Shaping a minibinder against a PIN domain protein

A glutamate on a strand, just past an acidic loop, is the most distinctive residue of this site, which also includes a patch of phenylalanines and leucines. The target is a PIN domain-containing protein from Micrococcales, a putative toxin of a toxin–antitoxin system.

Target sequence: MLIQRIFVDANVLYSRSLRDWLFLLRSETEGMFQIHTTEDVLAETEYRLRRNNPTMLGGVITDLRKKITDSIDELVGDYDATIPYGGPDPHDRHVHAAAIASHAHILLTNDAGFEGSDEEPYEVFNCDDFFILVDDSAR

Starting binder, 72 residues: QESRLRFFFRILNDFLSNRKEYKKKYREKAAKEGGSPSEFRKFLKEQLRAIYEAVKNGDFEKAEEIEARMLR

In silico complex, binder last:
């Protein structure tokens, strides 16, 4: 049994409930999965949190970043956005490139429109399809 | 004895460790049976959902049989 790498997108890291489920997944499957993301995804998460919550105390954002980085097994600082991607959404191109740089086996996203292709080295899971299992089974 | 969640993710980990073999078997079956070789992701999600339902119901033997059939 090999350790599998889960790349998490910014739209997952926004959601407290999805972050909590990611923690539960990691604790229940010790030794099976690692959580990966890029530094750019983390920066985007922080930017969107501030932009959407302009009165949020700076300490809250700092504490959240620390909590997230303590839970992440790998933060990749760079990726090649010029690699080919055959999907229809230009945003998906950058997410694809980041997942490749992370050497991901799973791309976890809260974007219901992300489809991927059979030729990608990773499987695409929408959080609703994935973490419903965690919620139901953990009870 | 492992939890239902851990059981399911052990099966998922096995699939991901052997993804190329599962995809190859799917494409061979599709060629023989007139199915679409490009529908592996859809097939995979259908199988994982069926495995999930079996695990949710406590039918671990069925879950393992579904996985095993993907390689036959």
């Amino acid at each position: 049994m090999l350790i599998q790498r889960i790349f998490v997108d910014a739209n997952v890291l926004y959601s407290r409930s999805l972050r909590d489920w990611l923690f539960l997944l990691r604790s229940e499957t010790e030794g099976m999965f690692q959580i990966h993301t890029t530094e750019d995804v983390l920066a985007e998460t922080e930017y969107r949190l501030r932009r959407n919550n302009p009165t949020m105390l700076g300490g809250v954002i700092t504490d959240l970043r620390k909590k997230i980085t303590d839970s992440i097994d790998e933060l990749v600082g760079d990726y090649d956005a010029t690699i080919p991607y055959g999907g229809p959404d230009p945003h998906d191109r950058h997410v694809h490139a980041a997942a490749i740089a992370s050497h991901a086996h799973i791309l976890l996203t809260n974007d219901a429109g992300f489809e991927g292709s059979d030729e990608e080295p990773y499987e695409v899971f929408n959080c609703d399809d994935f973490f419903i299992l965690v919620d139901d089974s953990a009870r | 004895q492992e939890s239902r969640l851990r059981f399911f993710f052990r099966i998922l980990n096995d699939f991901l460790s052997n993804r190329k073999e599962y995809k190859k078997k799917y494409r061979e079956k599709a060629a023989k049976e007139g199915g679409s070789p490009s529908e592996f992701r859809k097939f995979l999600k259908e199988q994982l959902r069926a495995i999930y339902e079996a695990v949710k119901n406590g039918d671990f033997e069925k879950a393992e049989e579904i996985e095993a059939r993907m390689l036959r």

That glutamate is Glu123. Swaps are always in the binder, and the residues they touch are the target's. Every structure and binding effect here is computed rather than measured. Each round is compared with the working design, the best so far.

What happens to affinity with p.Ser38His, p.Arg41Tyr and p.Lys45Phe? Ser38 grazes Asp118, Lys45 grazes Val124, and Arg41 bonds to the target's backbone and pairs with Glu123. Predicted affinity falls, so the starting design stays. No reliable pose emerges; bulky rings may fit this acidic edge poorly.

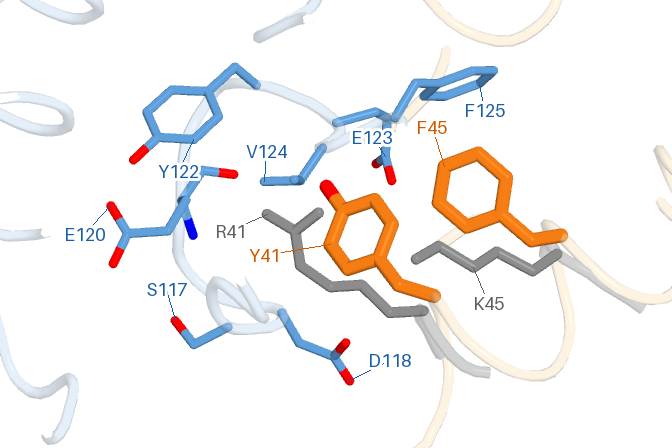
Swaps p.Arg41Tyr and p.Lys45Phe overlaid on the earlier pose near Glu123 and Val124, with old side chains gray, new ones orange and target residues blue. Here and below, any dashes link polar atoms that lie close in one sampled model; the text counts only contacts that most of the models share.

Do p.Leu5Lys and p.Phe9Met hurt binding? Leu5 rests against Glu28 and Ser137, and Phe9 against Leu25, Thr29, Phe33 and Phe130. No, predicted binding is essentially unchanged, and neither is kept. Lys5 retains Ser137, while Met9 reaches Met32, Phe33 and Val134, suggesting the patch accepts different hydrophobic shapes.

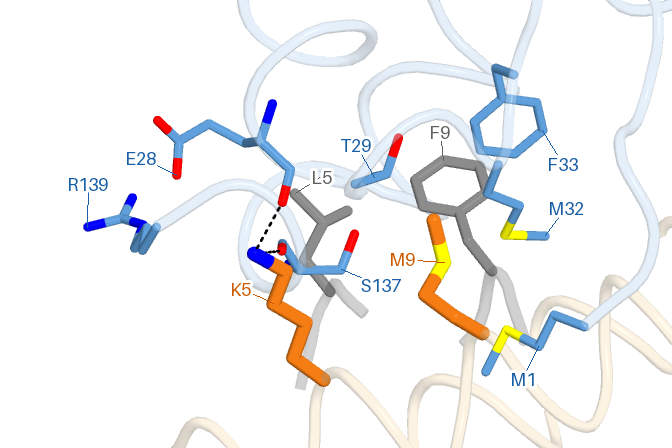
Swaps p.Phe9Met and p.Leu5Lys near Met32, Phe33 and Ser137.

Do p.Phe40Gln, p.Arg41Gly and p.Leu48Asn make the association less stable? Phe40's backbone bonds to Asp118, Arg41 pairs with Glu123, and Leu48 covers Phe125. Yes, the modelled association becomes far less stable, and the swaps are dropped. The binder cannot be placed with confidence. Glycine may loosen its second helix, and asparagine is a poor cover for an aromatic ring.

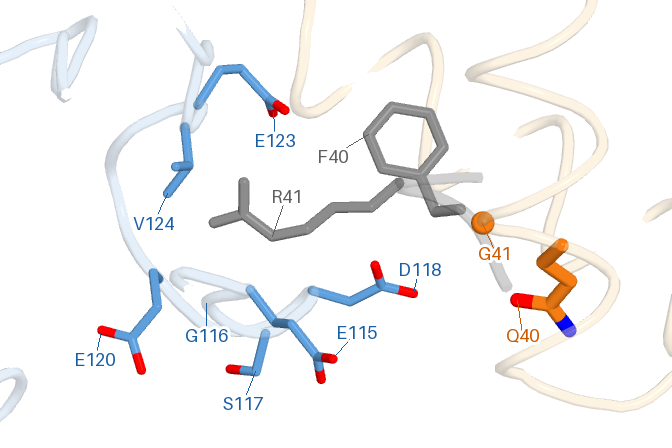
Swaps p.Arg41Gly and p.Phe40Gln overlaid on the earlier pose near Asp118 and Glu123.

Is the p.Leu16Phe, p.Phe40Leu, p.Leu44Ile variant a weaker or stronger partner? Leu16 lies against Gln4 and Ile106, Phe40 bonds to Asp118, and Leu44 touches Glu123. Weaker, the prediction suggests, so it is discarded. Its pose is uncertain, though a ring at 16 could crowd the target's strands.

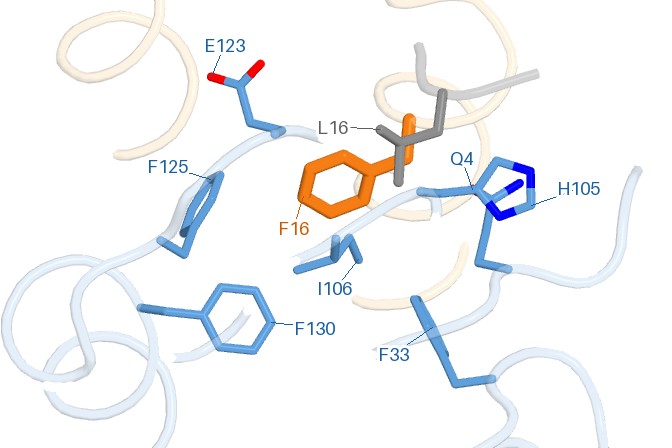
Swap p.Leu16Phe near Gln4 and Ile106.

Would p.Tyr52Ala and p.Lys56Arg compromise the binder's hold? Tyr52 touches Leu133 and hydrogen-bonds to Asp136, which also pairs with Lys56. Unlikely; the hold is predicted to tighten, and this becomes the working design. Ala52 still touches Leu133, and Arg56 lies against Asp136. The contacts do not explain the gain, though removing the ring may let the helices settle together.

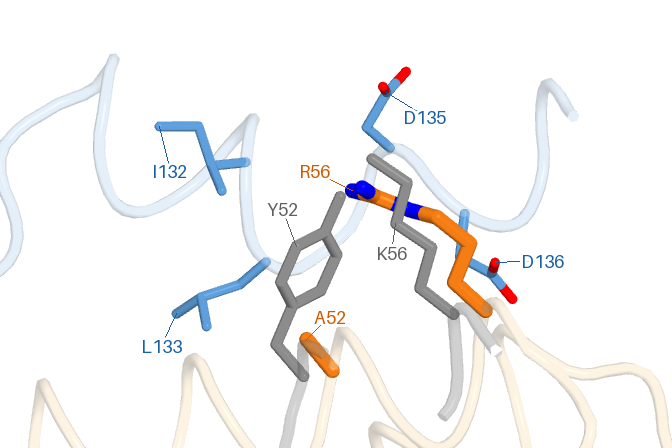
Swaps p.Tyr52Ala and p.Lys56Arg near Leu133 and Asp136.

What happens to affinity with p.Leu5Ile and p.Lys45Glu? Leu5 contacts Glu28, Val134 and Ser137; Lys45 now engages Val124, Phe125 and Asp129. Computed affinity holds steady, and the working design stands. Ile5 trades Ser137 for Ala138, while Glu45 has no lasting partner, so the lysine's salt bridge to Asp129 seems dispensable.

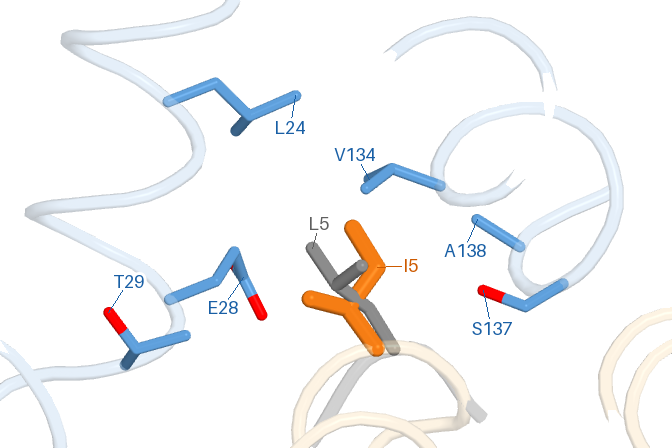
Swap p.Leu5Ile near Glu28, Val134 and Ala138.

Do p.Phe8Leu and p.Arg41Gln hurt binding? Phe8 leans on Leu133, and Arg41 bonds to Glu123 and the backbone of Ser117 and Tyr122. No, modelled binding is about the same, and neither is adopted. Both replacements only brush the target. Despite its rich network, Arg41 appears replaceable, at least by a polar residue that suits a helix.

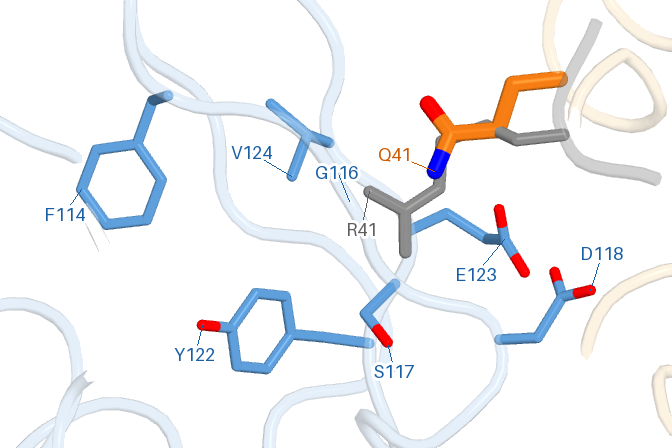
Swap p.Arg41Gln near Ser117, Tyr122 and Glu123.

Do p.Leu12Met and p.Leu44Val destabilize the association? Leu12 meets Phe33, and Leu44 meets Glu123. No, predicted stability is about the same, so both leucines stay. Met12 shifts to Phe130 and Val44 keeps Glu123, probably because both preserve a hydrophobic surface.

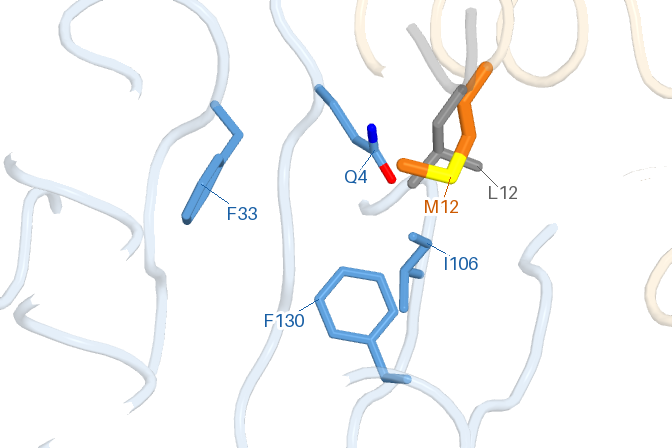
Swap p.Leu12Met near Phe33 and Phe130.

Is the p.Arg6Met, p.Leu12Ala, p.Arg49Ser variant weaker or stronger? Arg6 bonds to the backbone of Glu28 and Thr29, Leu12 touches Phe33, and Arg49 pairs with Asp129. Far weaker, by prediction, and it is set aside without a dependable pose. Later rounds aside, no single swap can be blamed, but alanine at 12 could leave a hollow that methionine fills.

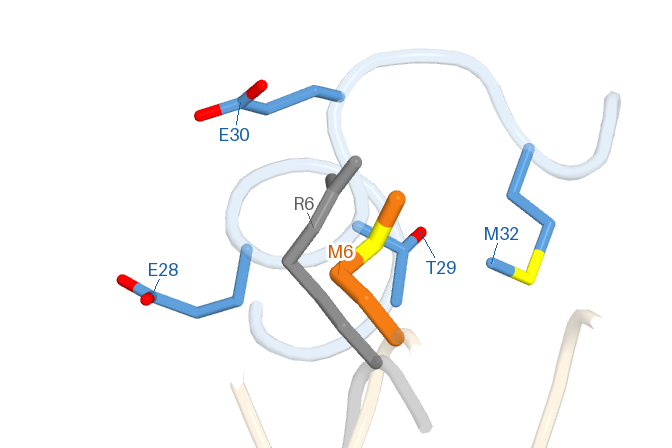
Swap p.Arg6Met near Glu28, Thr29 and Met32.

Would p.Leu16Ile, p.Arg19Val and p.Arg41Met compromise the hold? Leu16 contacts Gln4 and Ile106, and both arginines form salt bridges with Glu123. Yes, the computed hold weakens, and the working design remains. Ile16 keeps its partners, but Val19 merely touches Glu123 and Met41 grazes Asp129. The binder's Lys23 turns to Glu123, and its Arg27 loses Glu119. Removing both charges probably unsettles the grip on the acidic loop.

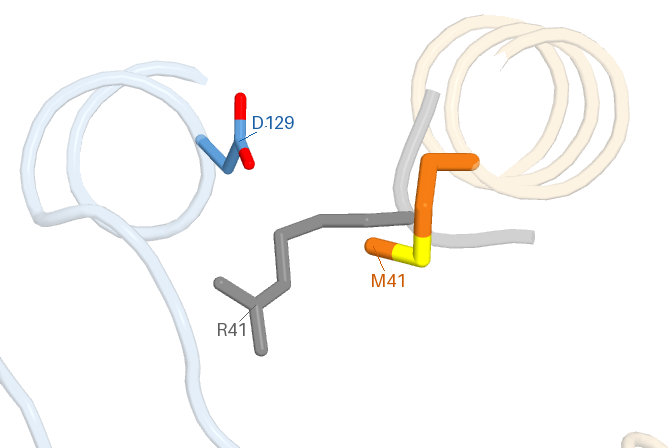
Swap p.Arg41Met near Asp129, with the old binder overlaid on the new pose.

What happens to affinity with p.Arg4Gln, p.Arg6Trp and p.Phe8Trp? Arg4 skims Asp136, Arg6 engages Glu28, Thr29 and Met32, and Phe8 touches Leu133. Modelled affinity holds steady, and none is retained. The new glutamine skims Leu133, Trp6 keeps only Met32, and Trp8 adds Ile132 and a bond to the Phe130 backbone. Gains and losses may cancel.

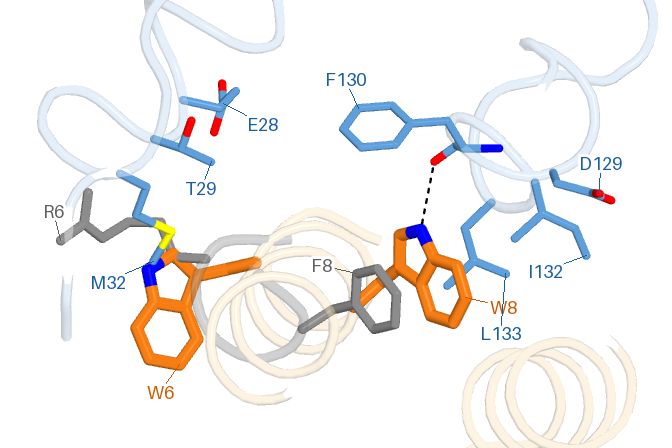
Swaps p.Arg6Trp and p.Phe8Trp near Met32, Phe130 and Leu133.

Do p.Asn13Ser and p.Phe15Leu hurt binding? Asn13 touches Met1 and Gln4 and bonds to the backbone of Leu2 and Met32; Phe15 hardly reaches Glu123. No, they are predicted to help, and both join the working design. Ser13 sits against Gln4, bonding through its backbone, while Leu15 has no stable contact. Smaller side chains may seat the first helix better, though neither swap is tested alone.

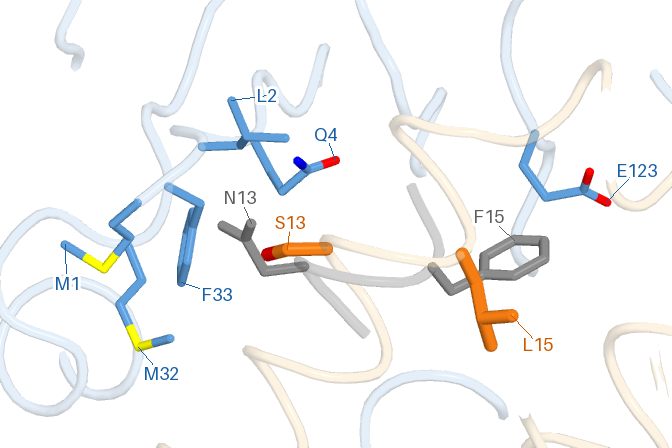
Swaps p.Asn13Ser and p.Phe15Leu near Gln4, Met32 and Glu123.

Do p.Phe9Trp and p.Ser17Asn make the association less stable? Phe9 nestles among Leu25, Met32, Phe33, Phe130 and their neighbors, and Ser17 bonds to Gln4. No, computed stability is about the same, so neither is taken up. Trp9 stays in the patch and Asn17 adds a bond to His105, but the binder's Arg41 loses its Glu123 salt bridge, perhaps offsetting any benefit.

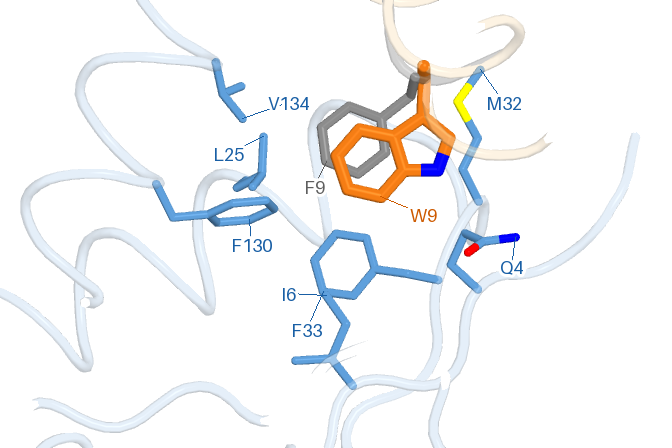
Swap p.Phe9Trp near Met32, Phe33 and Phe130.

Is the p.Phe40His, p.Arg49Ala variant a weaker or stronger partner? Phe40 now only skirts Asp118 and Glu123, and Arg49 skirts Leu133. Apparently neither, in the model, and the working design stands. His40 contacts Asp118 and bonds to Glu123, while Ala49 stays peripheral. An exposed hydrogen bond may gain little over one to water.

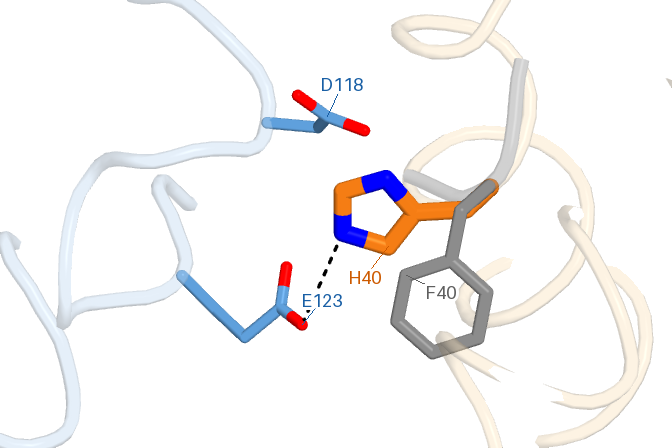
Swap p.Phe40His near Asp118 and Glu123.

Would p.Arg19Tyr, p.Arg27Tyr and p.Arg56Met compromise the hold? Arg19 pairs with Glu123, Arg27 pairs with Asp118 and Glu119, and Arg56 lies along Asp136, Ser137 and Arg139. Yes, the predicted hold is much weaker, and the arginines stay. No trustworthy pose is found, plausibly because neutral side chains cannot complement these acidic surfaces.

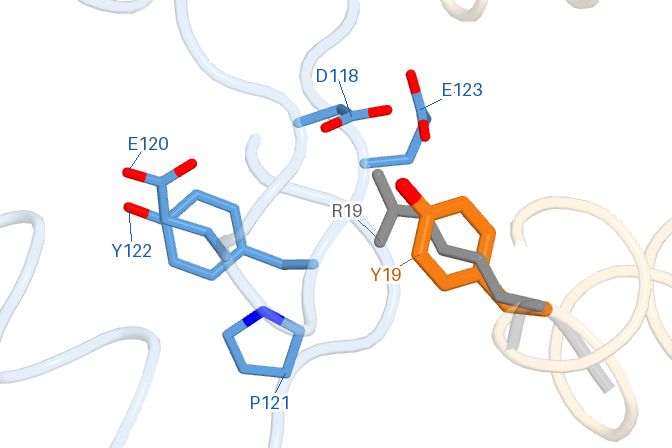
Swap p.Arg19Tyr overlaid on the earlier pose near Asp118, Glu120 and Glu123.

What happens to affinity with p.Gln1Ser, p.Phe9Trp and p.Phe40Tyr? Gln1 has no regular partner, Phe9 occupies the hydrophobic patch, and Phe40 skirts Asp118 and Glu123. Predicted affinity rises, and all are kept. Ser1 forms a backbone bond with Ala138, Tyr40 rests on Asp118, and Trp9 reaches Ile6 alongside Leu25, Met32, Phe33 and Phe130. Tryptophan may fill the patch more fully, but it brought no gain alongside p.Ser17Asn, so the credit belongs to the combination.

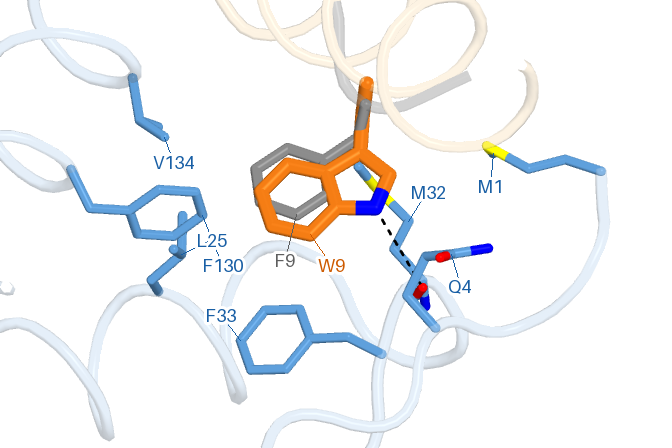
Swap p.Phe9Trp near Leu25, Phe33 and Phe130.

This design is the best overall, predicted to bind far better than the start and with a confidently modelled interface. It carries p.Gln1Ser, p.Phe9Trp, p.Asn13Ser, p.Phe15Leu, p.Phe40Tyr, p.Tyr52Ala and p.Lys56Arg.

Final sequence: SESRLRFFWRILSDLLSNRKEYKKKYREKAAKEGGSPSEYRKFLKEQLRAIAEAVRNGDFEKAEEIEARMLR

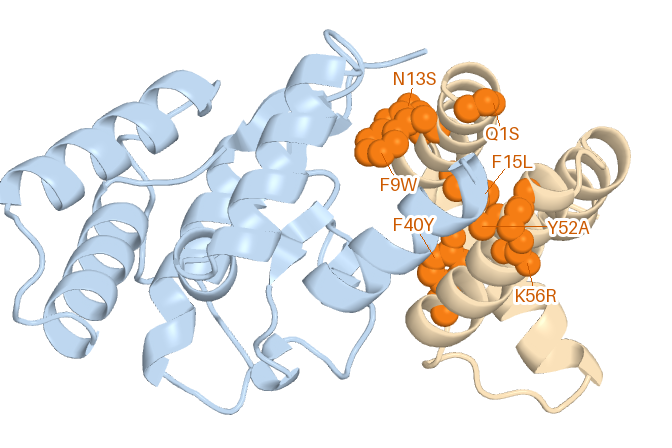
The whole final complex, with the target pale blue, the binder pale orange and side chains that differ from the start as orange spheres.

What does this target want from a binder? The predictions favor a large hydrophobic residue at binder position 9 and leucine-sized ones at 12, 16 and 48, covering the target's Phe33, Phe130, Ile106 and Phe125. They favor positive charge facing the target's Asp118, Glu119 and Glu123, supplied by binder Arg19, Arg27 and the more replaceable Arg41, with Arg56 beside the target's Asp136. Small residues at binder positions 13 and 52 feature in improved designs, while 5, 8 and 40 accept some variety.

The predictions argue against removing several arginines together, placing glycine or a ring at binder position 41, shrinking 12 to alanine, enlarging 16 to phenylalanine or making 48 polar. Each warning rests on swaps made in groups, so the individual culprits remain inferences.